# Designing a helical minibinder against an HI0074-family protein

The starting design was a 94-residue minibinder with three helices, set against a mostly helical face of its target, an HI0074-family nucleotidyltransferase substrate-binding protein from Bacillota. All structures here were computed, and changes in binding reflect how a structure prediction model rated each variant's interface, with nothing measured.

Target sequence: MSQERLKVKFAEYKKAVNKLKEALEEDISNPLLYDGVMQRFEFTYELAWKLMKLYLESEGIIHVNSPRLAFKEAFVLGIITEGETWIDMINARNLTVHTYNEGMAKEIYDKVKDKYYPVFLAFADKMEENIK

Starting design: HTPRERLQRRIEEERAELEREDDKFDAALKIHMDVFETPDAQEALKQVAEGILPLSPRLQRALDAHRAARAAYLIRRARMDAVMQRLEELEAQQ

Co-folded model of the target and the binder:
Amino acid sequence: MSQERLKVKFAEYKKAVNKLKEALEEDISNPLLYDGVMQRFEFTYELAWKLMKLYLESEGIIHVNSPRLAFKEAFVLGIITEGETWIDMINARNLTVHTYNEGMAKEIYDKVKDKYYPVFLAFADKMEENIK
Amino acid sequence: HTPRERLQRRIEEERAELEREDDKFDAALKIHMDVFETPDAQEALKQVAEGILPLSPRLQRALDAHRAARAAYLIRRARMDAVMQRLEELEAQQ
């Protein structure tokens, strides 16, 4: 694992977080609001735990092969806080695969806006400090 | 050799396969994300939401590939989790 892989993944993550922010700033009248946020949440979620995996590997913590393990180890190492929020995202991510219910889409949107985006941003800030 | 040694070898094999599936998942995710964010894909999505046009074939293929790669990864992870659980059970019998 090289620092180049870590830097590339971090750049991809930051781009995804920014695209998610832009989606959350869209007007409520935009018919793509919920679907646009959900898809970008899916991207950002996957990049987050894979970035955690690469960072943890650079710190000697290997075999991090799931989001749950990544969030646990990242919390123990202190690179994330709000561990319960990150664990809650596991269920939200699984629900986005089957988002044919308008009530569910709004519920996921509200959680992303109020709970998940803030921790994605905090993780990006922490990685900016730790990845040179 | 011993049941423990066979399970440990199996874990290493499953771990290697999981890493290969993770790489495929990463690649498919990146393609899907890049295609999704193109202006053409975003315009097509607006037209789908308004009932005007079907989803673009390029975006549909990227979405399908991403979903398939994620599903394959999850299946491989579940297999590794099962082998790990079996080893934990064996060690707990000591």

The binder's helix 1 supplied most of the interface. Its Leu29, His32, Met33 and Phe36 gathered around target Phe43, with Leu29 and Met33 also reaching target Leu47. On either side, binder Asp22 and Asp26 paired with target Lys50, and binder Glu37 with target Arg40. Helix 2 rested on target Leu32, while helix 3 offered Arg70 to target Glu46 and Tyr73 to target Trp49.

Each design below was made from, and compared with, the best one so far, called the parent.

## 1. H66Y, R70Q, A71R

With H66Y, R70Q and A71R, predicted affinity fell sharply. No reliable pose emerged. In the parent's helix 3, His66 only grazed the target and Ala71 made no lasting contact, whereas Arg70 formed a salt bridge with target Glu46. Glutamine lacks the charge for that pairing, a plausible but unisolated cause.

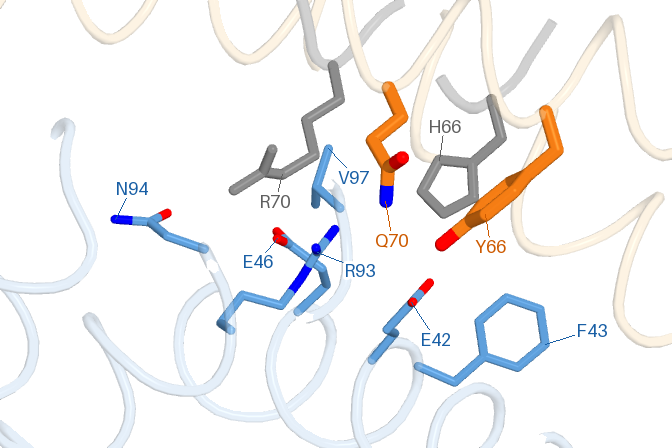
R70Q and H66Y near target Phe43, Glu46 and Arg93, with old side chains gray, new ones orange and target residues blue. The close-ups each come from a single predicted structure, whose polar contacts are dashed; only those that persist from model to model count as bonds in the text.

## 2. R15M, F36V, Q42Y

The design carrying R15M, F36V and Q42Y was a poorer predicted binder. Binder Phe36 had lain against target Gln39, Arg40 and Phe43, but the smaller valine reached only Phe43. Met15 still touched target His63 without arginine's hydrogen bond, and Tyr42 exchanged a hydrogen bond to target Arg40 for contact with target Glu26. Loosening the hold around Arg40 may have outweighed the gains elsewhere.

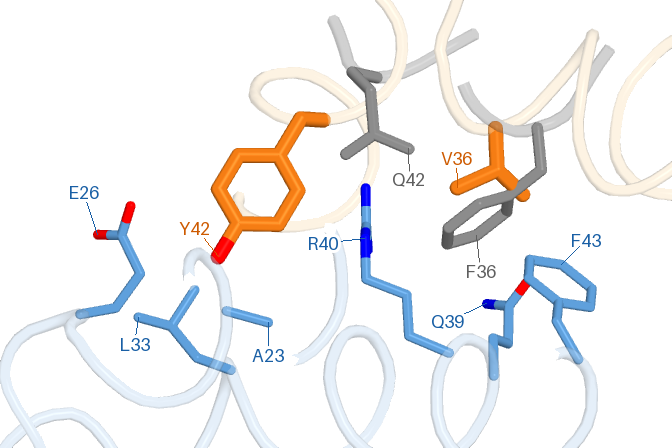
F36V and Q42Y with target Glu26, Gln39, Arg40 and Phe43.

## 3. F25H, L29A

F25H and L29A together were strongly disfavored by the calculation. The model could not place this binder with confidence. In the parent, Phe25 had covered target Glu46 and Lys50, and Leu29 had sat among target Phe43, Glu46 and Leu47. A more polar ring and a lone methyl group probably left too little nonpolar surface for this patch.

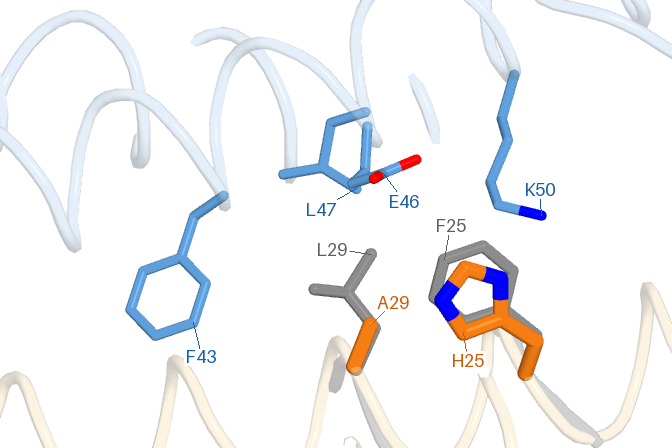
L29A and F25H overlaid on the parent's pose, beside target Phe43, Glu46, Leu47 and Lys50.

## 4. E37Q, R70E

Combining E37Q with R70E gave a design that scored far below the parent. Its placement was uncertain. Both mutations removed a charge used in a salt bridge, Glu37's with target Arg40 and Arg70's with target Glu46. In the old pose, Glu70 would also face another acid, making repulsion a likely contributor.

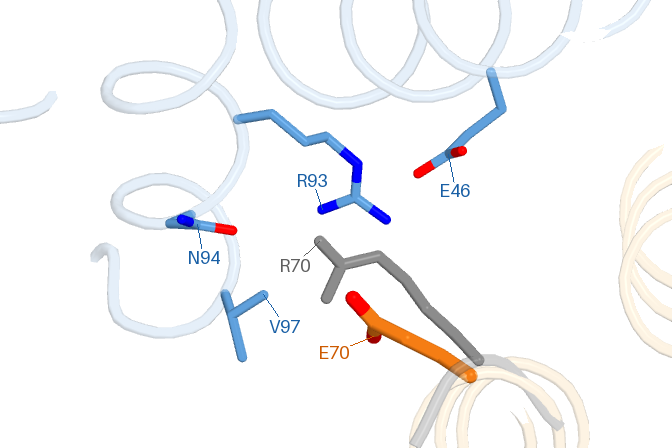
R70E superimposed on the parent's pose, near target Glu46 and Arg93.

## 5. D22E, L29I, Q42H

Predicted affinity was much lower after D22E, L29I and Q42H. No dependable complex was modelled. The parent's Asp22 had bridged target Lys50 and Lys53, Leu29 had met target Phe43 and Leu47, and Gln42 had hydrogen-bonded to target Arg40. Glutamate keeps the charge and isoleucine the hydrophobicity, so side-chain length or branching may have mattered.

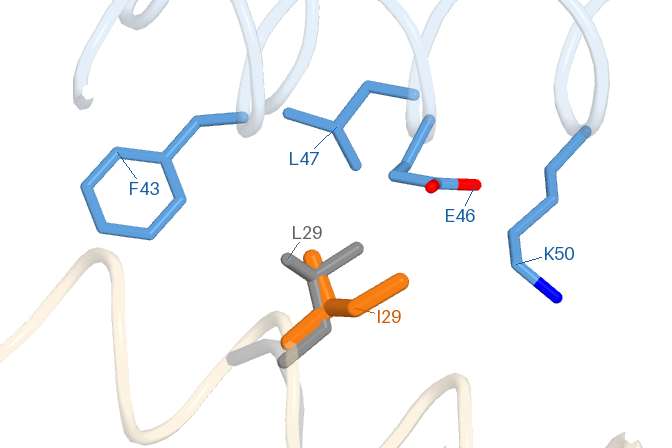
L29I laid onto the parent's pose, with target Phe43 and Leu47.

## 6. D22E, F25L, H66V

D22E, F25L and H66V made a far poorer predicted binder. The pose was unresolved. Binder Asp22 and Phe25 had both engaged target Lys50, so lengthening one while shrinking the other could have disturbed that shared site. The removal of His66, though peripheral, could not be ruled out.

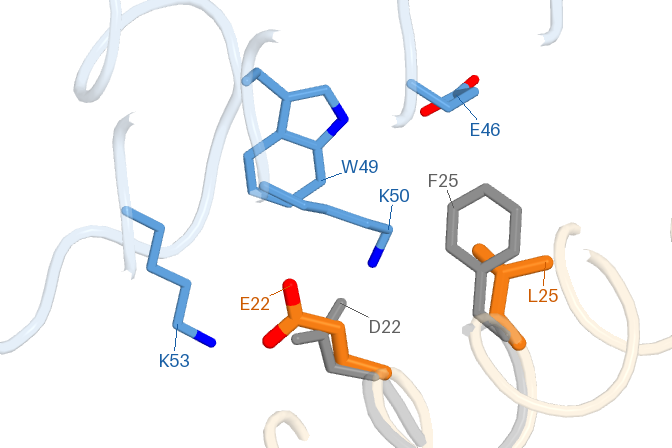
D22E and F25L overlaid on the parent's pose, near target Glu46, Lys50 and Lys53.

## 7. R9Q, F36Y

Predicted affinity rose with R9Q and F36Y. Binder position 9 had no persistent target contact before or after. Tyr36 kept the ring against target Gln39, Arg40 and Phe43, and its hydroxyl may suit that partly polar setting, although neither mutation was tested alone. Binder His66 and Met80 gained contacts with target Phe43 and Asn65, respectively, while Leu45 left target Leu32. This design became the parent.

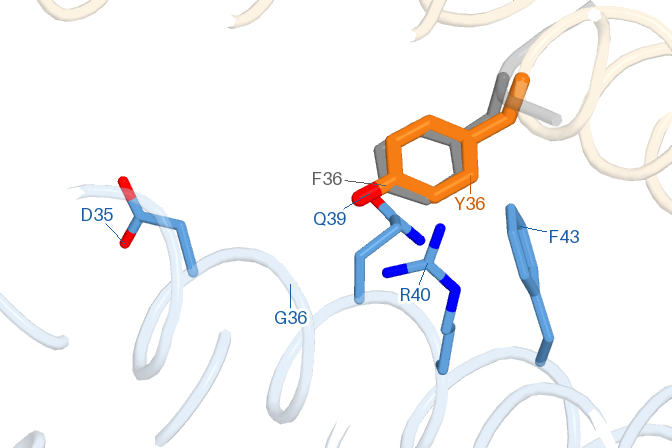
F36Y beside target Gln39, Arg40 and Phe43.

## 8. D22S, Y36F, K46R

The calculation heavily disfavored D22S, Y36F and K46R. It found no convincing pose. Ser22 gave up the charge that had paired with target Lys50 and Lys53, and Arg46 replaced a lysine resting on target Leu32. Phe36 merely restored the starting residue, so that reversal alone seems an unlikely explanation.

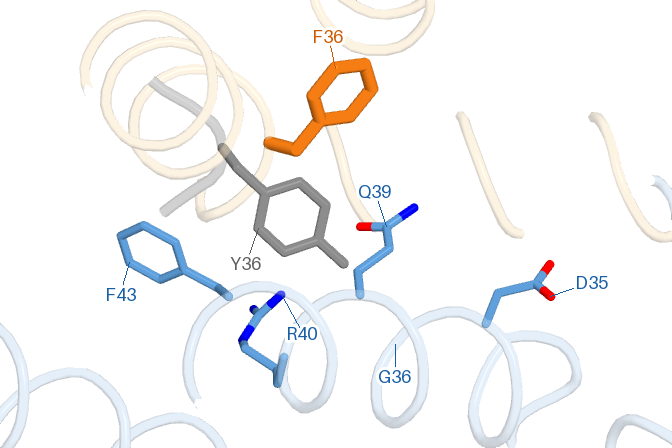
Y36F with target Gln39, Arg40 and Phe43.

## 9. K30R, E37W

K30R and E37W left predicted affinity about where it was. Arg30 made fuller contact with target Glu12 than lysine had. Trp37 lost glutamate's salt bridge to target Arg40 but spread across target Lys15, Lys19, Arg40 and Phe43, while binder Tyr36 lost touch with Arg40. The gains and losses may have cancelled, and the parent was kept.

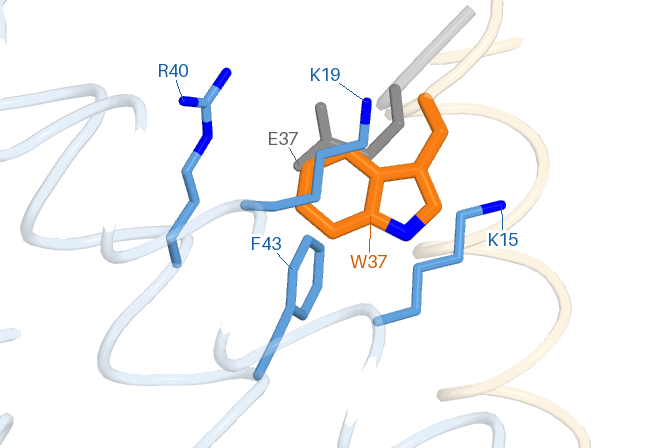
E37W among target Lys15, Lys19, Arg40 and Phe43.

## 10. R15E, K46S

With R15E and K46S, the design scored level with the parent, which stayed in place. Despite its reversed charge, Glu15 both touched and hydrogen-bonded to target His63, as arginine had. Histidine can donate or accept such bonds, which may explain the tolerance. Ser46 only brushed target Leu32, suggesting that lysine's contact there was dispensable.

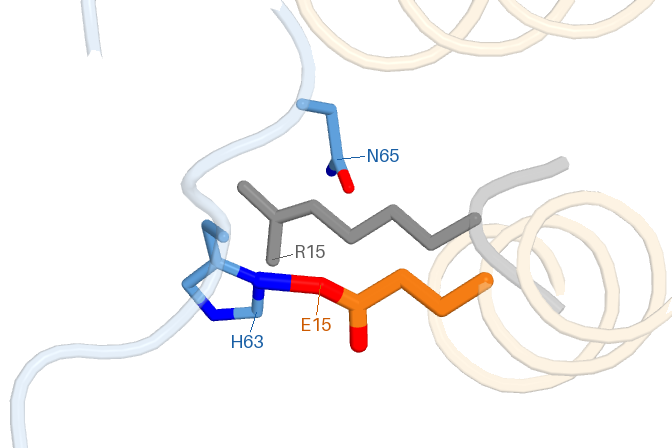
R15E next to target His63 and Asn65.

## 11. M33Y, Y36E, E37M

M33Y, Y36E and E37M sent predicted affinity steeply down. The binder could not be docked with any certainty. Tyr33 put a rigid ring where flexible methionine had fitted target Phe43 and Leu47, Glu36 replaced the neighboring aromatic with a charge, and Met37 could not form a salt bridge with target Arg40. Disrupted packing around Phe43 was a likely cause.

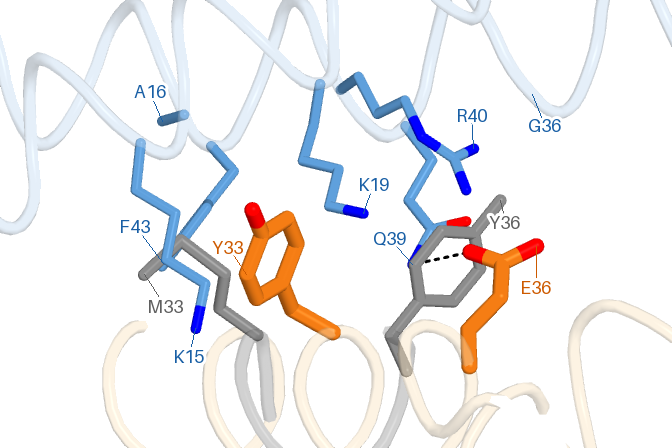
M33Y and Y36E near target Gln39, Arg40 and Phe43.

## 12. R15H, D23Y, E37Y

The calculation was essentially indifferent to R15H, D23Y and E37Y, and none was carried forward. His15 preserved the hydrogen bond to target His63, while Tyr23 lost aspartate's salt bridge to target Arg5. Like tryptophan earlier, Tyr37 lay along target Lys15, Lys19, Arg40 and Phe43, and binder Tyr36 now hydrogen-bonded to Arg40. These contacts may have offset the lost charge pairs.

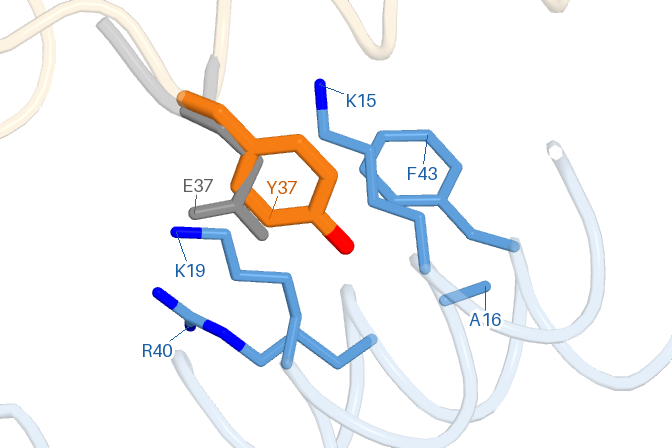
E37Y with target Lys15, Lys19, Arg40 and Phe43.

## 13. E19L, F25L

After E19L and F25L, predicted affinity was little changed, so the parent remained. Leu19 shed both a salt bridge with target Lys53 and an unfavorable approach to target Glu57, perhaps an even trade. Leu25 only grazed target Lys50 and no longer covered target Glu46, so the ring at position 25 appeared nonessential in this combination.

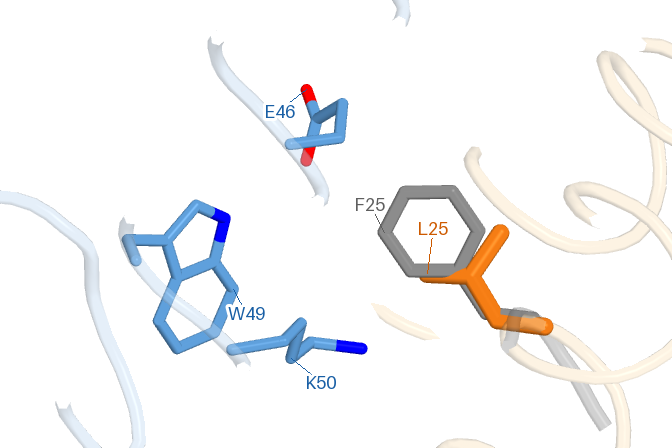
F25L beside target Glu46, Trp49 and Lys50.

## 14. D22A, L29F

The D22A and L29F design scored well below the parent, by a wide margin. No trustworthy pose was found. Alanine could offer no polar group to target Lys50 or Lys53, and phenylalanine may have been too bulky for leucine's place among target Phe43, Leu47 and Lys50.

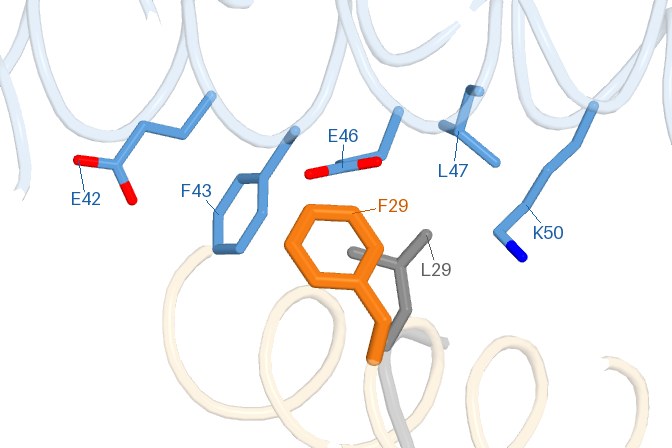
L29F superimposed on the parent's pose, among target Phe43, Leu47 and Lys50.

## 15. D22K, A49V

D22K with A49V yielded a much poorer predicted binder. It adopted a different pose. Lys22 held no lasting target contact, plausibly because target Lys50 and Lys53, formerly aspartate's partners, repelled it. In helix 2, Val49 touched target Pro31 where alanine had touched target Leu32.

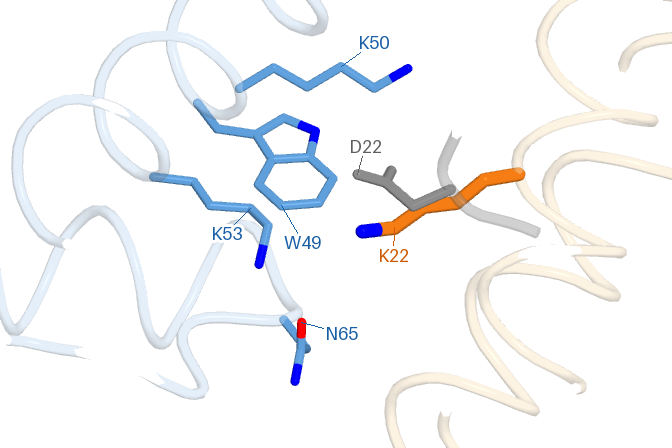
D22K near target Lys50 and Lys53.

## 16. M33F, R70Y

Predicted affinity dropped a long way with M33F and R70Y. The binder shifted. Tyr70 lay against target Arg93 and Val97 and hydrogen-bonded to target Asn94, but the salt bridge with target Glu46 was gone. Phe33 kept only target Phe43, and binder Leu29 also lost target Leu47. The new helix 3 contacts apparently could not repay those losses.

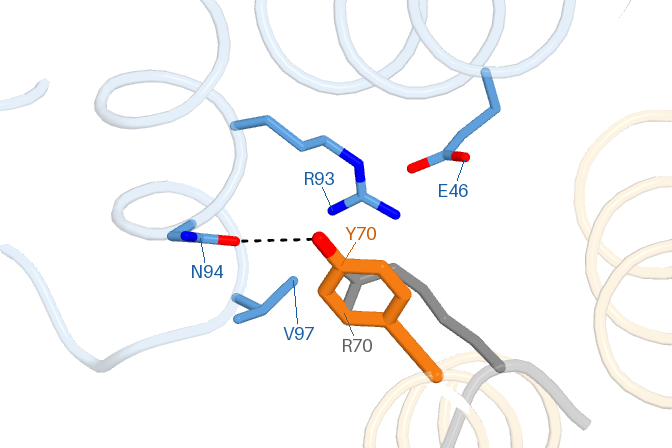
R70Y with target Glu46, Arg93, Asn94 and Val97.

## 17. R15L, H32F, Y73A

R15L, H32F and Y73A were sharply disfavored by the calculation. In a shifted pose, Leu15 made only glancing contact with target His63, and Phe32 sat on target Gln39 instead of Phe43. Ala73 lost tyrosine's contact with target Trp49 and its hydrogen bond to the backbone of target Asn65. Weakening several separate anchors probably let the binder slide.

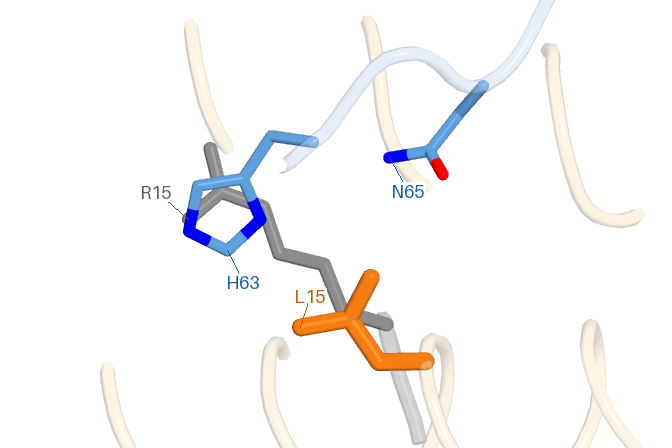
R15L beside target His63 and Asn65.

## 18. D22S, K30E, R76S

D22S, K30E and R76S produced a far better predicted binder. The pose shifted, with Ser22 hydrogen-bonding to target Lys50 in place of aspartate's two salt bridges. Glu30 sat near the like-charged target Glu12, and position 76 had no stable target contact before or after. These local changes do not explain the gain, and D22S had also appeared in the strongly disfavored design 8.

The repositioning may have been what counted. Binder His32 gained a hydrogen bond to target Gln39, and Leu45 and Ala49 settled on target Leu32 and Pro31, respectively. All three mutations were kept.

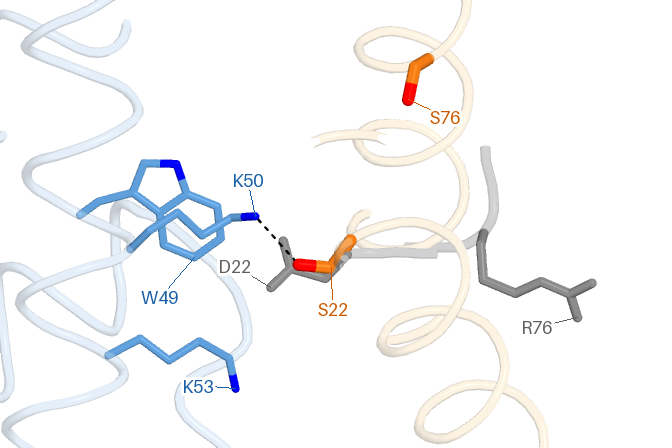
D22S and R76S with target Trp49, Lys50 and Lys53.

## What the target wants from a binder

Design 18 was the best overall, carrying R9Q, D22S, K30E, F36Y and R76S. Its interface was modelled confidently, and its predicted affinity was far higher than the starting design's.

Final design: HTPRERLQQRIEEERAELERESDKFDAALEIHMDVYETPDAQEALKQVAEGILPLSPRLQRALDAHRAARAAYLISRARMDAVMQRLEELEAQQ

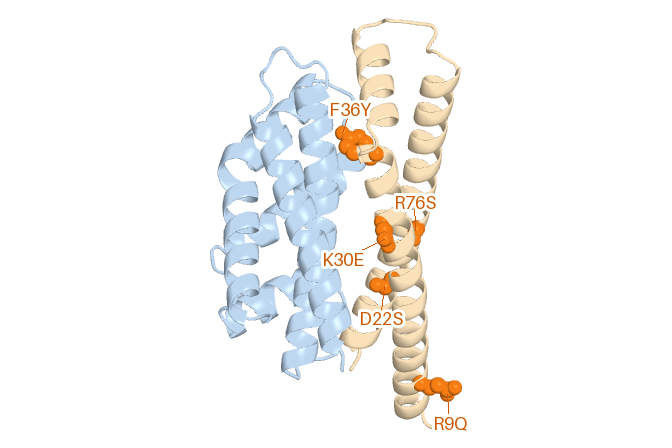
The final complex, with the target pale blue, the binder pale orange and side chains that differ from the start as orange spheres.

The predictions favored a snug helix 1 cluster around target Phe43 and Leu47: leucine at binder position 29, histidine at 32, flexible methionine at 33 and an aromatic at 36, tyrosine in the best designs. Beside it, they favored Asp26 and a short polar side chain at 22, both facing target Lys50.

In the final pose, helix 3 added a polar network. Binder Arg70, Tyr73 and Arg77 converged on target Glu42, and binder Asp81 paired with target Arg93. Binder Met80 and Met84 covered target Trp49, though these two positions were never varied.

The edges were more forgiving in the calculation. Binder position 15 accepted varied hydrogen-bonding partners for target His63, and position 37 took either an acid or a large aromatic. Since mutations always came in groups, the warnings are inferences: the predictions argue against replacing Leu29 or Arg70, putting a ring at 33, losing the ring at 36, or pointing a positive charge at the target's lysines from position 22.